Student: How can a small helical binder cover exposed nonpolar side chains while also accommodating the charges and backbone groups around them? That is the problem at this site on a TonB family protein from Mucilaginibacter.

The target sequence is: MKRTLLTLFIALCAFTVKAQSDTIANKIYLATDKAPEFPGGLKEFATFLAKNIRYPVKSRTRGKQGRVLVTFVIEKDGQITNSKVIRPTVDDLDAEALRVVNLSPKWNPGIVNGEPVRTQFTYPINFVLPMSKALTFFGSN

The starting minibinder, 65 residues long, is: SEEQFLKYAFEFAEKFEAKQDQLAAIAAQPKDVLTPADKKFLSNQVFAEMKALMAEYSEKLKKIQ

Predicted structure:
Amino acid sequence: MKRTLLTLFIALCAFTVKAQSDTIANKIYLATDKAPEFPGGLKEFATFLAKNIRYPVKSRTRGKQGRVLVTFVIEKDGQITNSKVIRPTVDDLDAEALRVVNLSPKWNPGIVNGEPVRTQFTYPINFVLPMSKALTFFGSN
Amino acid sequence: SEEQFLKYAFEFAEKFEAKQDQLAAIAAQPKDVLTPADKKFLSNQVFAEMKALMAEYSEKLKKIQ
Repeated sequence: MKRTLLTLFIALCAFTVKAQSDTIANKIYLATDKAPEFPGGLKEFATFLAKNIRYPVKSRTRGKQGRVLVTFVIEKDGQITNSKVIRPTVDDLDAEALRVVNLSPKWNPGIVNGEPVRTQFTYPINFVLPMSKALTFFGSN
Repeated sequence: SEEQFLKYAFEFAEKFEAKQDQLAAIAAQPKDVLTPADKKFLSNQVFAEMKALMAEYSEKLKKIQ
């Protein structure tokens, strides 16, 4: 009888440790000790987006511009998953923003307590037509 | 919560987009107004500000995590 109660207690403790470990392994962090980073940093990510964006013909013809706010998960191995639009603009700009983000190479993952973790990352993708880029300098801020 | 995340994501986006506009304005200046060295110097300052903004919002998100 006493050995049976001890065995049940040990089994219950092992079950609770396993369940908590599984929850931690799947956790998506909003903030980390070291931020996830595109290879070469923020400037290289901006360059990657500029080089790979294909301005949708319908929006270019209609003069549609905007910033699509995209969020995505950077996995422990740096792969991008679960990309979503959280501030939409127009359908074809939104679709192009998701397409370009999903072309990303692997990132350096976010780090918590010295270990790679899954991290939520948010970024505004800017669609600007060439004639609008001729705006005057905004240095008065 | 998801509501607090979205609030911070929209706040971040507004401030970060202003920095993207500054980078575009710098790049658009003709060479006789801003030399390539001037453009590099000013753009590097804006990128540093963008990194600082990301760090600021990382701290805000840490508090709701």

Tutor: The binder lays two helices against the target's strands, loops and helices. All the structures and binding outcomes here are computational estimates, and none has been measured. Each variant builds on the running best, initially the starting design.

Student: Is L6Y+Q65A a gain-of-affinity change?

Tutor: No, predicted affinity falls sharply. Binder Leu6 normally rests on target Ile86, while the terminal Gln65 lies against target Tyr29 and hydrogen-bonds to the backbone of Leu30 and Ala31. Alanine has no amide to offer that loop, and tyrosine is bulkier than leucine, but no reliable pose emerges to show which matters.

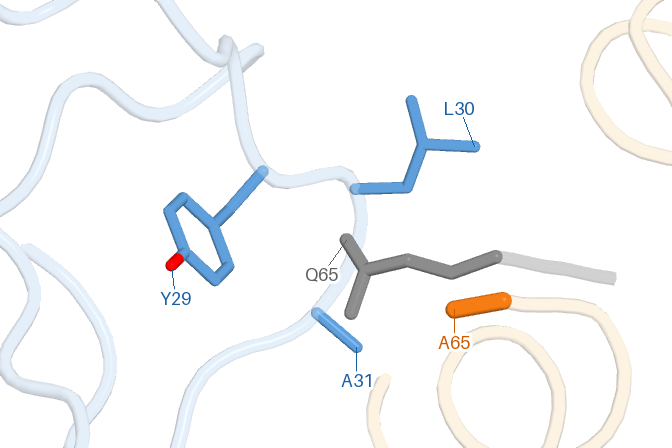
Q65A beside target Tyr29, Leu30 and Ala31, with the old side chain gray, the new one orange and target residues blue. The close-ups each come from a single predicted structure, whose polar contacts are dashed; some don't hold up in repeat predictions, and the text doesn't count them.

Student: Does L6I+F10L+F47L weaken binding?

Tutor: Yes, it is predicted to. Binder Ile6 only grazes target Ile86. Binder Leu10 keeps target Arg87 but loses Leu69 and Ile86, and binder Leu47 keeps target Lys43 but loses Leu42. All remain hydrophobic, so shape and reach probably matter.

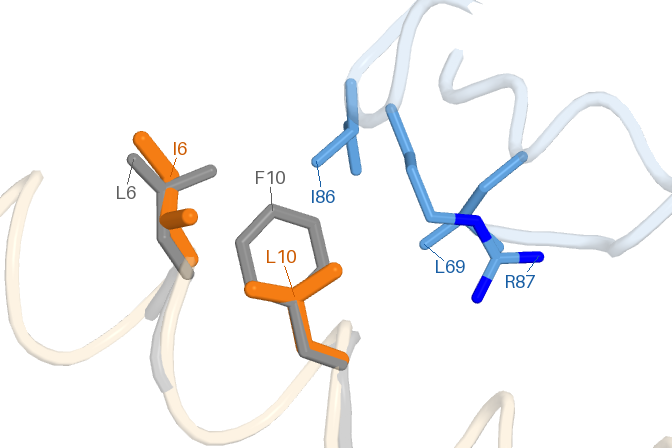
F10L and L6I with target Leu69, Ile86 and Arg87.

Student: True or false: E17F+A25K binds less tightly than the running best.

Tutor: True, far less tightly in the prediction, with no dependable pose. In the first helix, Glu17 forms a salt bridge with target Arg87 and lies against Arg67 and Pro124, while binder Ala25 touches target Phe137. Removing an acid and adding a base may suit this arginine-bearing surface poorly.

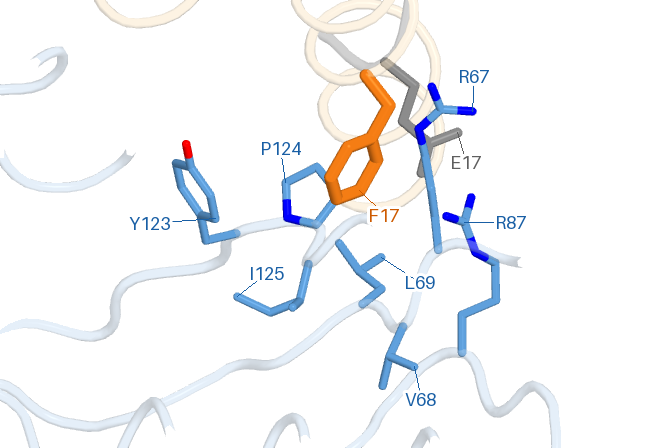
E17F overlaid on the earlier pose, near target Arg67, Arg87 and Pro124.

Student: Will the target be bound less tightly after E2Y+A24D+K51E?

Tutor: No, the model has it bound much more tightly, and this becomes the running best. None of the old side chains makes a steady contact. Now binder Asp24 hydrogen-bonds to target Asn126, Glu51 in the second helix packs against target Leu42, and binder Tyr2 brushes target Lys84 and Ile86. Binder Asn44 also gains a hydrogen bond to target Lys43, though some packing elsewhere goes. The new acids plausibly complement a basic site, but the credit belongs to the set.

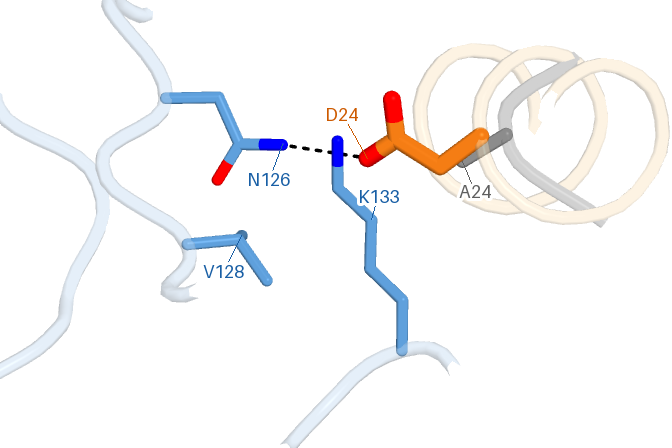
A24D with target Asn126, Val128 and Lys133.

Student: Does E17W+D24N+K40E bring a gain in affinity?

Tutor: No, computed affinity is about the same, so the running best stays. Binder Trp17 gives up the salt bridge to target Arg87, but spreads across Arg67, Val68, Leu69, Pro124 and Asn126 and hydrogen-bonds to the Ile125 backbone. Binder Asn24 loses the hydrogen bond to target Asn126, while binder Glu40 pairs with target Lys43. Gains and losses may cancel.

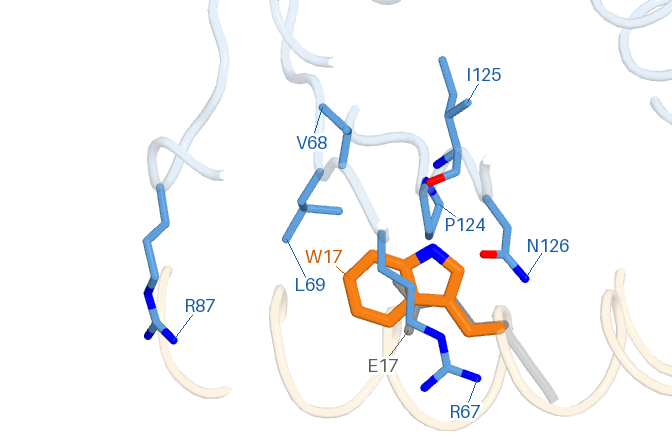
E17W with target Arg67, Leu69, Arg87, Pro124 and Ile125.

Student: Does F12I+F16I+F47L weaken binding?

Tutor: Yes, greatly, by the prediction, and no trustworthy pose remains. Binder Phe12 only skims the target, but Phe16 sits against target Leu42, Tyr123 and Pro124, and binder Phe47 covers target Leu42, Lys43 and Ala46. Smaller, branched side chains probably cannot fill the space these rings occupy around that leucine.

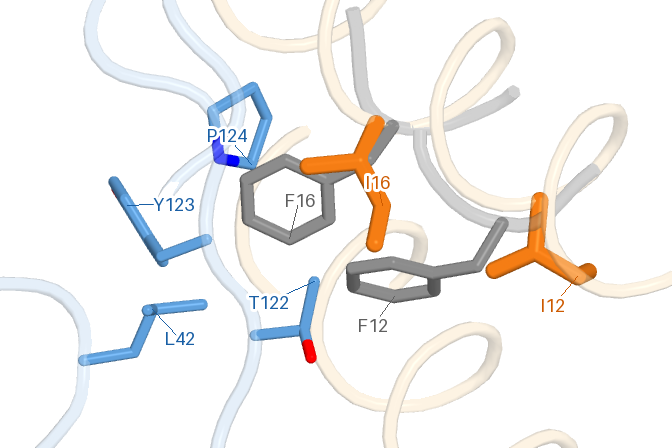
F16I and F12I overlaid on the earlier pose, with target Leu42, Thr122, Tyr123 and Pro124.

Student: True or false: F12Y+F16H+Q65S binds less tightly than the running best.

Tutor: True, predicted binding is much weaker, and the placement is uncertain. Histidine puts a polar ring into binder Phe16's largely nonpolar surroundings, and serine may be too short for binder Gln65's backbone hydrogen bonds. Tyrosine also adds a hydroxyl at the peripheral position 12. Their effects cannot be separated.

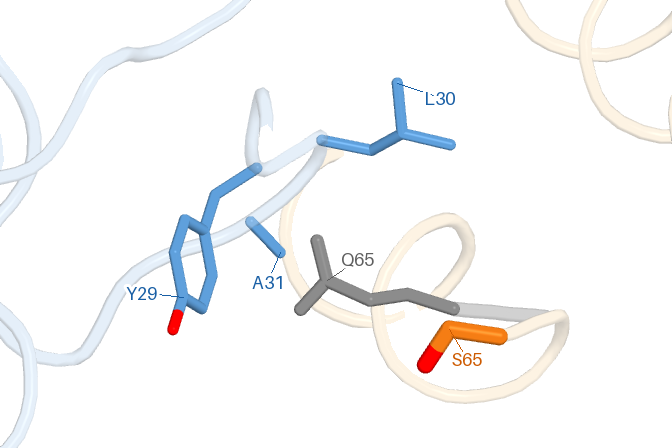
Q65S overlaid on the earlier pose, beside target Tyr29, Leu30 and Ala31.

Student: Will the target be bound less tightly after F16Y+N44K+K62V?

Tutor: Yes, far less tightly is the expectation, without a credible pose. Binder Tyr16's hydroxyl may not fit where phenylalanine does. Binder Lys44 replaces a hydrogen-bond partner of target Lys43 with a like charge, and binder Val62 may fall short of target Ala31, which the lysine reaches.

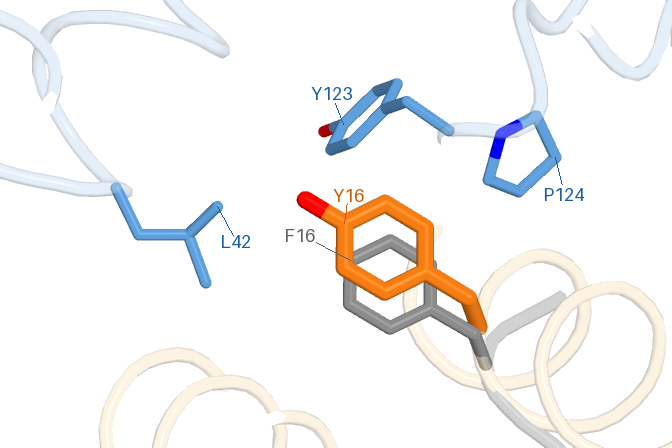
F16Y overlaid on the earlier pose, with target Leu42, Tyr123 and Pro124.

Student: Is Q29M+F47M a gain-of-affinity change?

Tutor: No, it reduces predicted affinity. Met29, in the binder's loop, finds a new contact with target Phe137. Binder Met47 keeps target Leu42 and Lys43 but loses Ala46, and binder Asn44's hydrogen bond disappears. A flexible chain may cover this target helix less well than a flat ring.

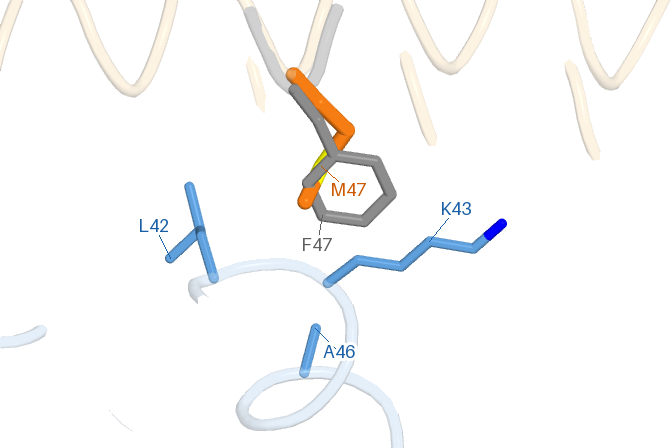
F47M with target Leu42, Lys43 and Ala46.

Student: Does F10A+L61I+Q65N weaken binding?

Tutor: Yes, severely in the model, which finds no convincing pose. Alanine removes the ring that binder Phe10 lays on target Leu69, and binder Ile61 reshapes the side chain facing target Leu30. Binder Asn65 keeps an amide, but a shorter one that may miss the target backbone.

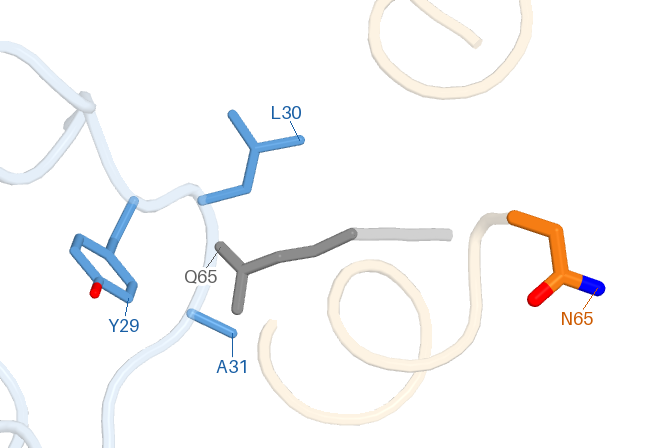
Q65N overlaid on the earlier pose, beside target Tyr29, Leu30 and Ala31.

Student: True or false: E17W+L61F binds less tightly than the running best.

Tutor: False; predicted binding is roughly equal, and neither replacement is kept. Binder Trp17 again trades its salt bridge for broad packing and a hydrogen bond to the target Ile125 backbone. Binder Phe61 rests on target Leu30, as leucine does, while binder Asp24 loses its hydrogen bond. Both larger side chains appear tolerated.

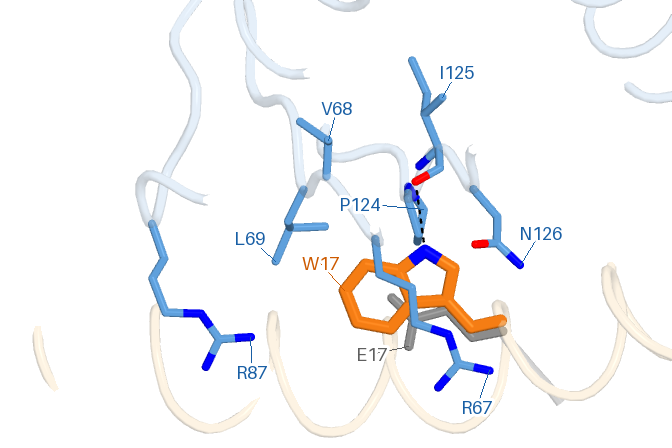
E17W with target Arg67, Val68, Leu69, Pro124 and Ile125.

Student: Will the target be bound less tightly after F10D+Q29E+E51K?

Tutor: Yes, the computed loss is large. Binder Asp10 forms a salt bridge with target Arg87, but abandons Leu69, and binder Glu17 loses its own bridge to that arginine. Binder Lys51 scarcely reaches target Leu42, and binder Glu29, like the glutamine, finds no steady partner. The new ion pair seems merely to displace an old one, while packing suffers.

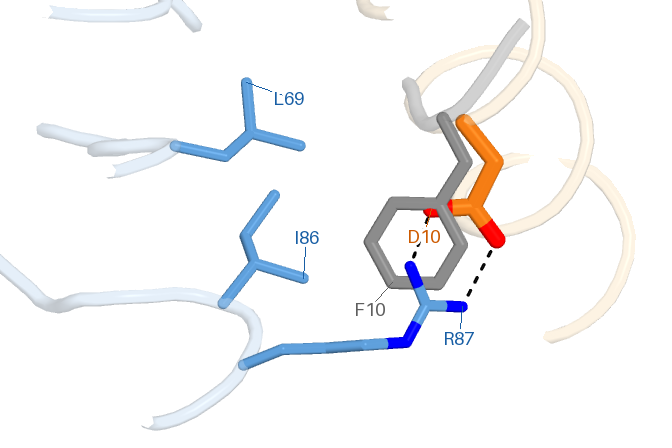
F10D with target Leu69, Ile86 and Arg87.

Student: Does Q29I+E51I+Q65V bring a gain in affinity?

Tutor: No, predicted affinity drops steeply, with no reliable pose. Binder position 29 has no steady contact to lose, but Ile51 removes the acid beside target Leu42, and binder Val65 has no side-chain group for hydrogen bonding. Extra hydrophobicity apparently does not compensate.

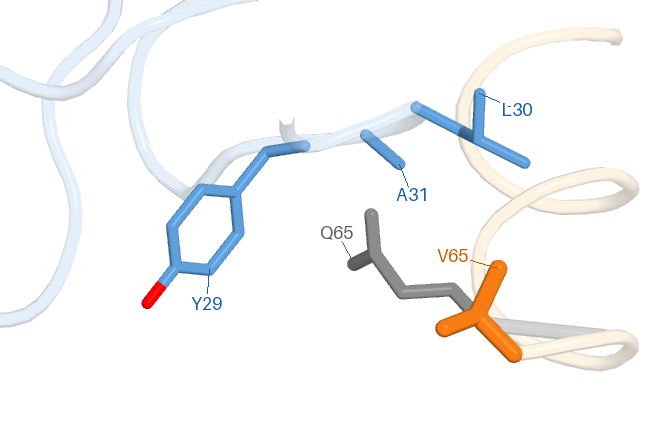
Q65V overlaid on the earlier pose, beside target Tyr29, Leu30 and Ala31.

Student: Does Y57F+S58N weaken binding?

Tutor: No, it strengthens predicted binding, and this becomes the running best. Binder Ser58 only grazes the target loop, whereas Asn58 packs against target Ala31 and hydrogen-bonds to the Thr32 backbone. Binder Phe57 lightly touches target Thr122, where tyrosine has no steady contact. Binder Gln65 loses some packing but keeps its hydrogen bonds. The new amide is a plausible cause, though it is not tested alone.

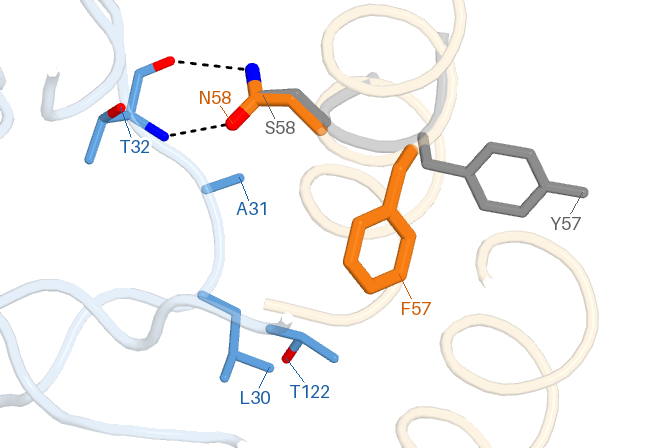
S58N and Y57F with target Leu30, Ala31, Thr32 and Thr122.

Student: True or false: A25Y+M54T+Q65I binds less tightly than the running best.

Tutor: True, and by a wide predicted margin. Binder Tyr25 packs better on target Phe137 than alanine does. However, binder Met54 reaches target Leu42, Phe121 and Tyr123, whereas threonine only brushes Leu42 and Phe121. Binder Ile65 loses the backbone hydrogen bonds and the contact with target Tyr29, and binder Glu51 ends up near the like-charged target Glu37. These costs probably outweigh the added packing.

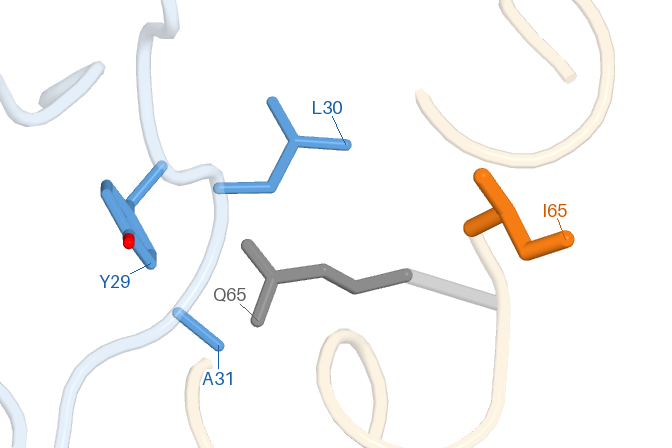
Q65I with target Tyr29, Leu30 and Ala31.

Student: Will the target be bound less tightly after F5N+E51K?

Tutor: Yes, much less tightly, as modelled. Binder Asn5 still meets target Leu30, but with a small polar group in place of a ring. Binder Lys51 again has little contact with target Leu42. Elsewhere, binder Phe10 leaves target Arg87, and binder Asp24 loses the salt bridge it makes with target Arg67 in the running best. Poorer nonpolar cover and the charge reversal could both contribute.

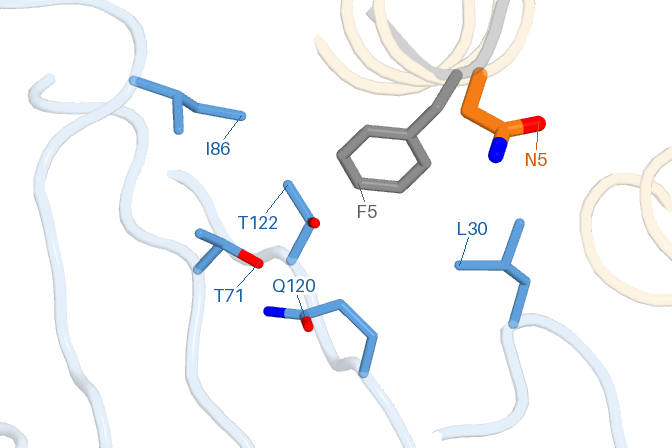
F5N with target Leu30, Thr71, Ile86, Gln120 and Thr122.

Student: Which design is best overall?

Tutor: The one carrying E2Y+A24D+K51E and Y57F+S58N. It is predicted to bind far better than the starting design, with a confidently modelled interface.

Its sequence is: SYEQFLKYAFEFAEKFEAKQDQLDAIAAQPKDVLTPADKKFLSNQVFAEMEALMAEFNEKLKKIQ

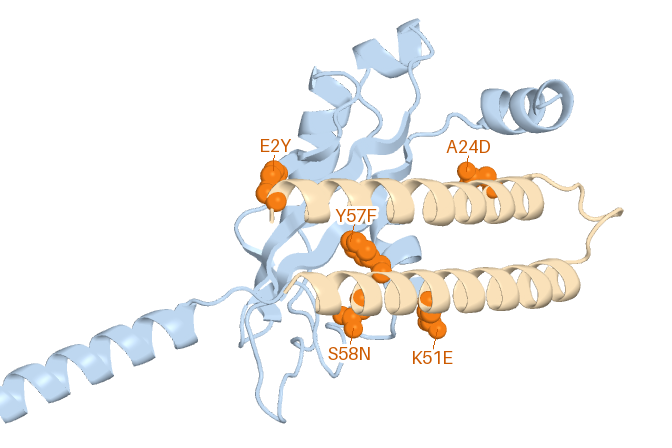
The whole final complex, with the target pale blue, the binder pale orange and side chains that differ from the start as orange spheres.

Student: What does this target want from a binder?

Tutor: Replacements always come in groups, so preferences at single positions are inferences. The predictions favor large nonpolar side chains around target Leu42, supplied by binder Phe16, Phe47 and Met54. They also favor binder Phe10 on target Leu69, Leu6 on target Ile86, and Phe5 and Leu61 on target Leu30, with phenylalanine tolerated at 61.

Around that packing, they favor acids at binder positions 17, 21 and 24 facing target Arg67 and Arg87, although tryptophan can serve at 17. Glutamate is preferred at binder position 51, and amides at 44, 58 and 65 to hydrogen-bond with target Lys43 and the backbone from Leu30 to Thr32.

They argue against shrinking the nonpolar anchors or making them polar, adding lysines near this basic surface, and replacing binder Gln65 with shorter or nonpolar residues. An extra contact with target Phe137 does not appear to repay losses at those positions.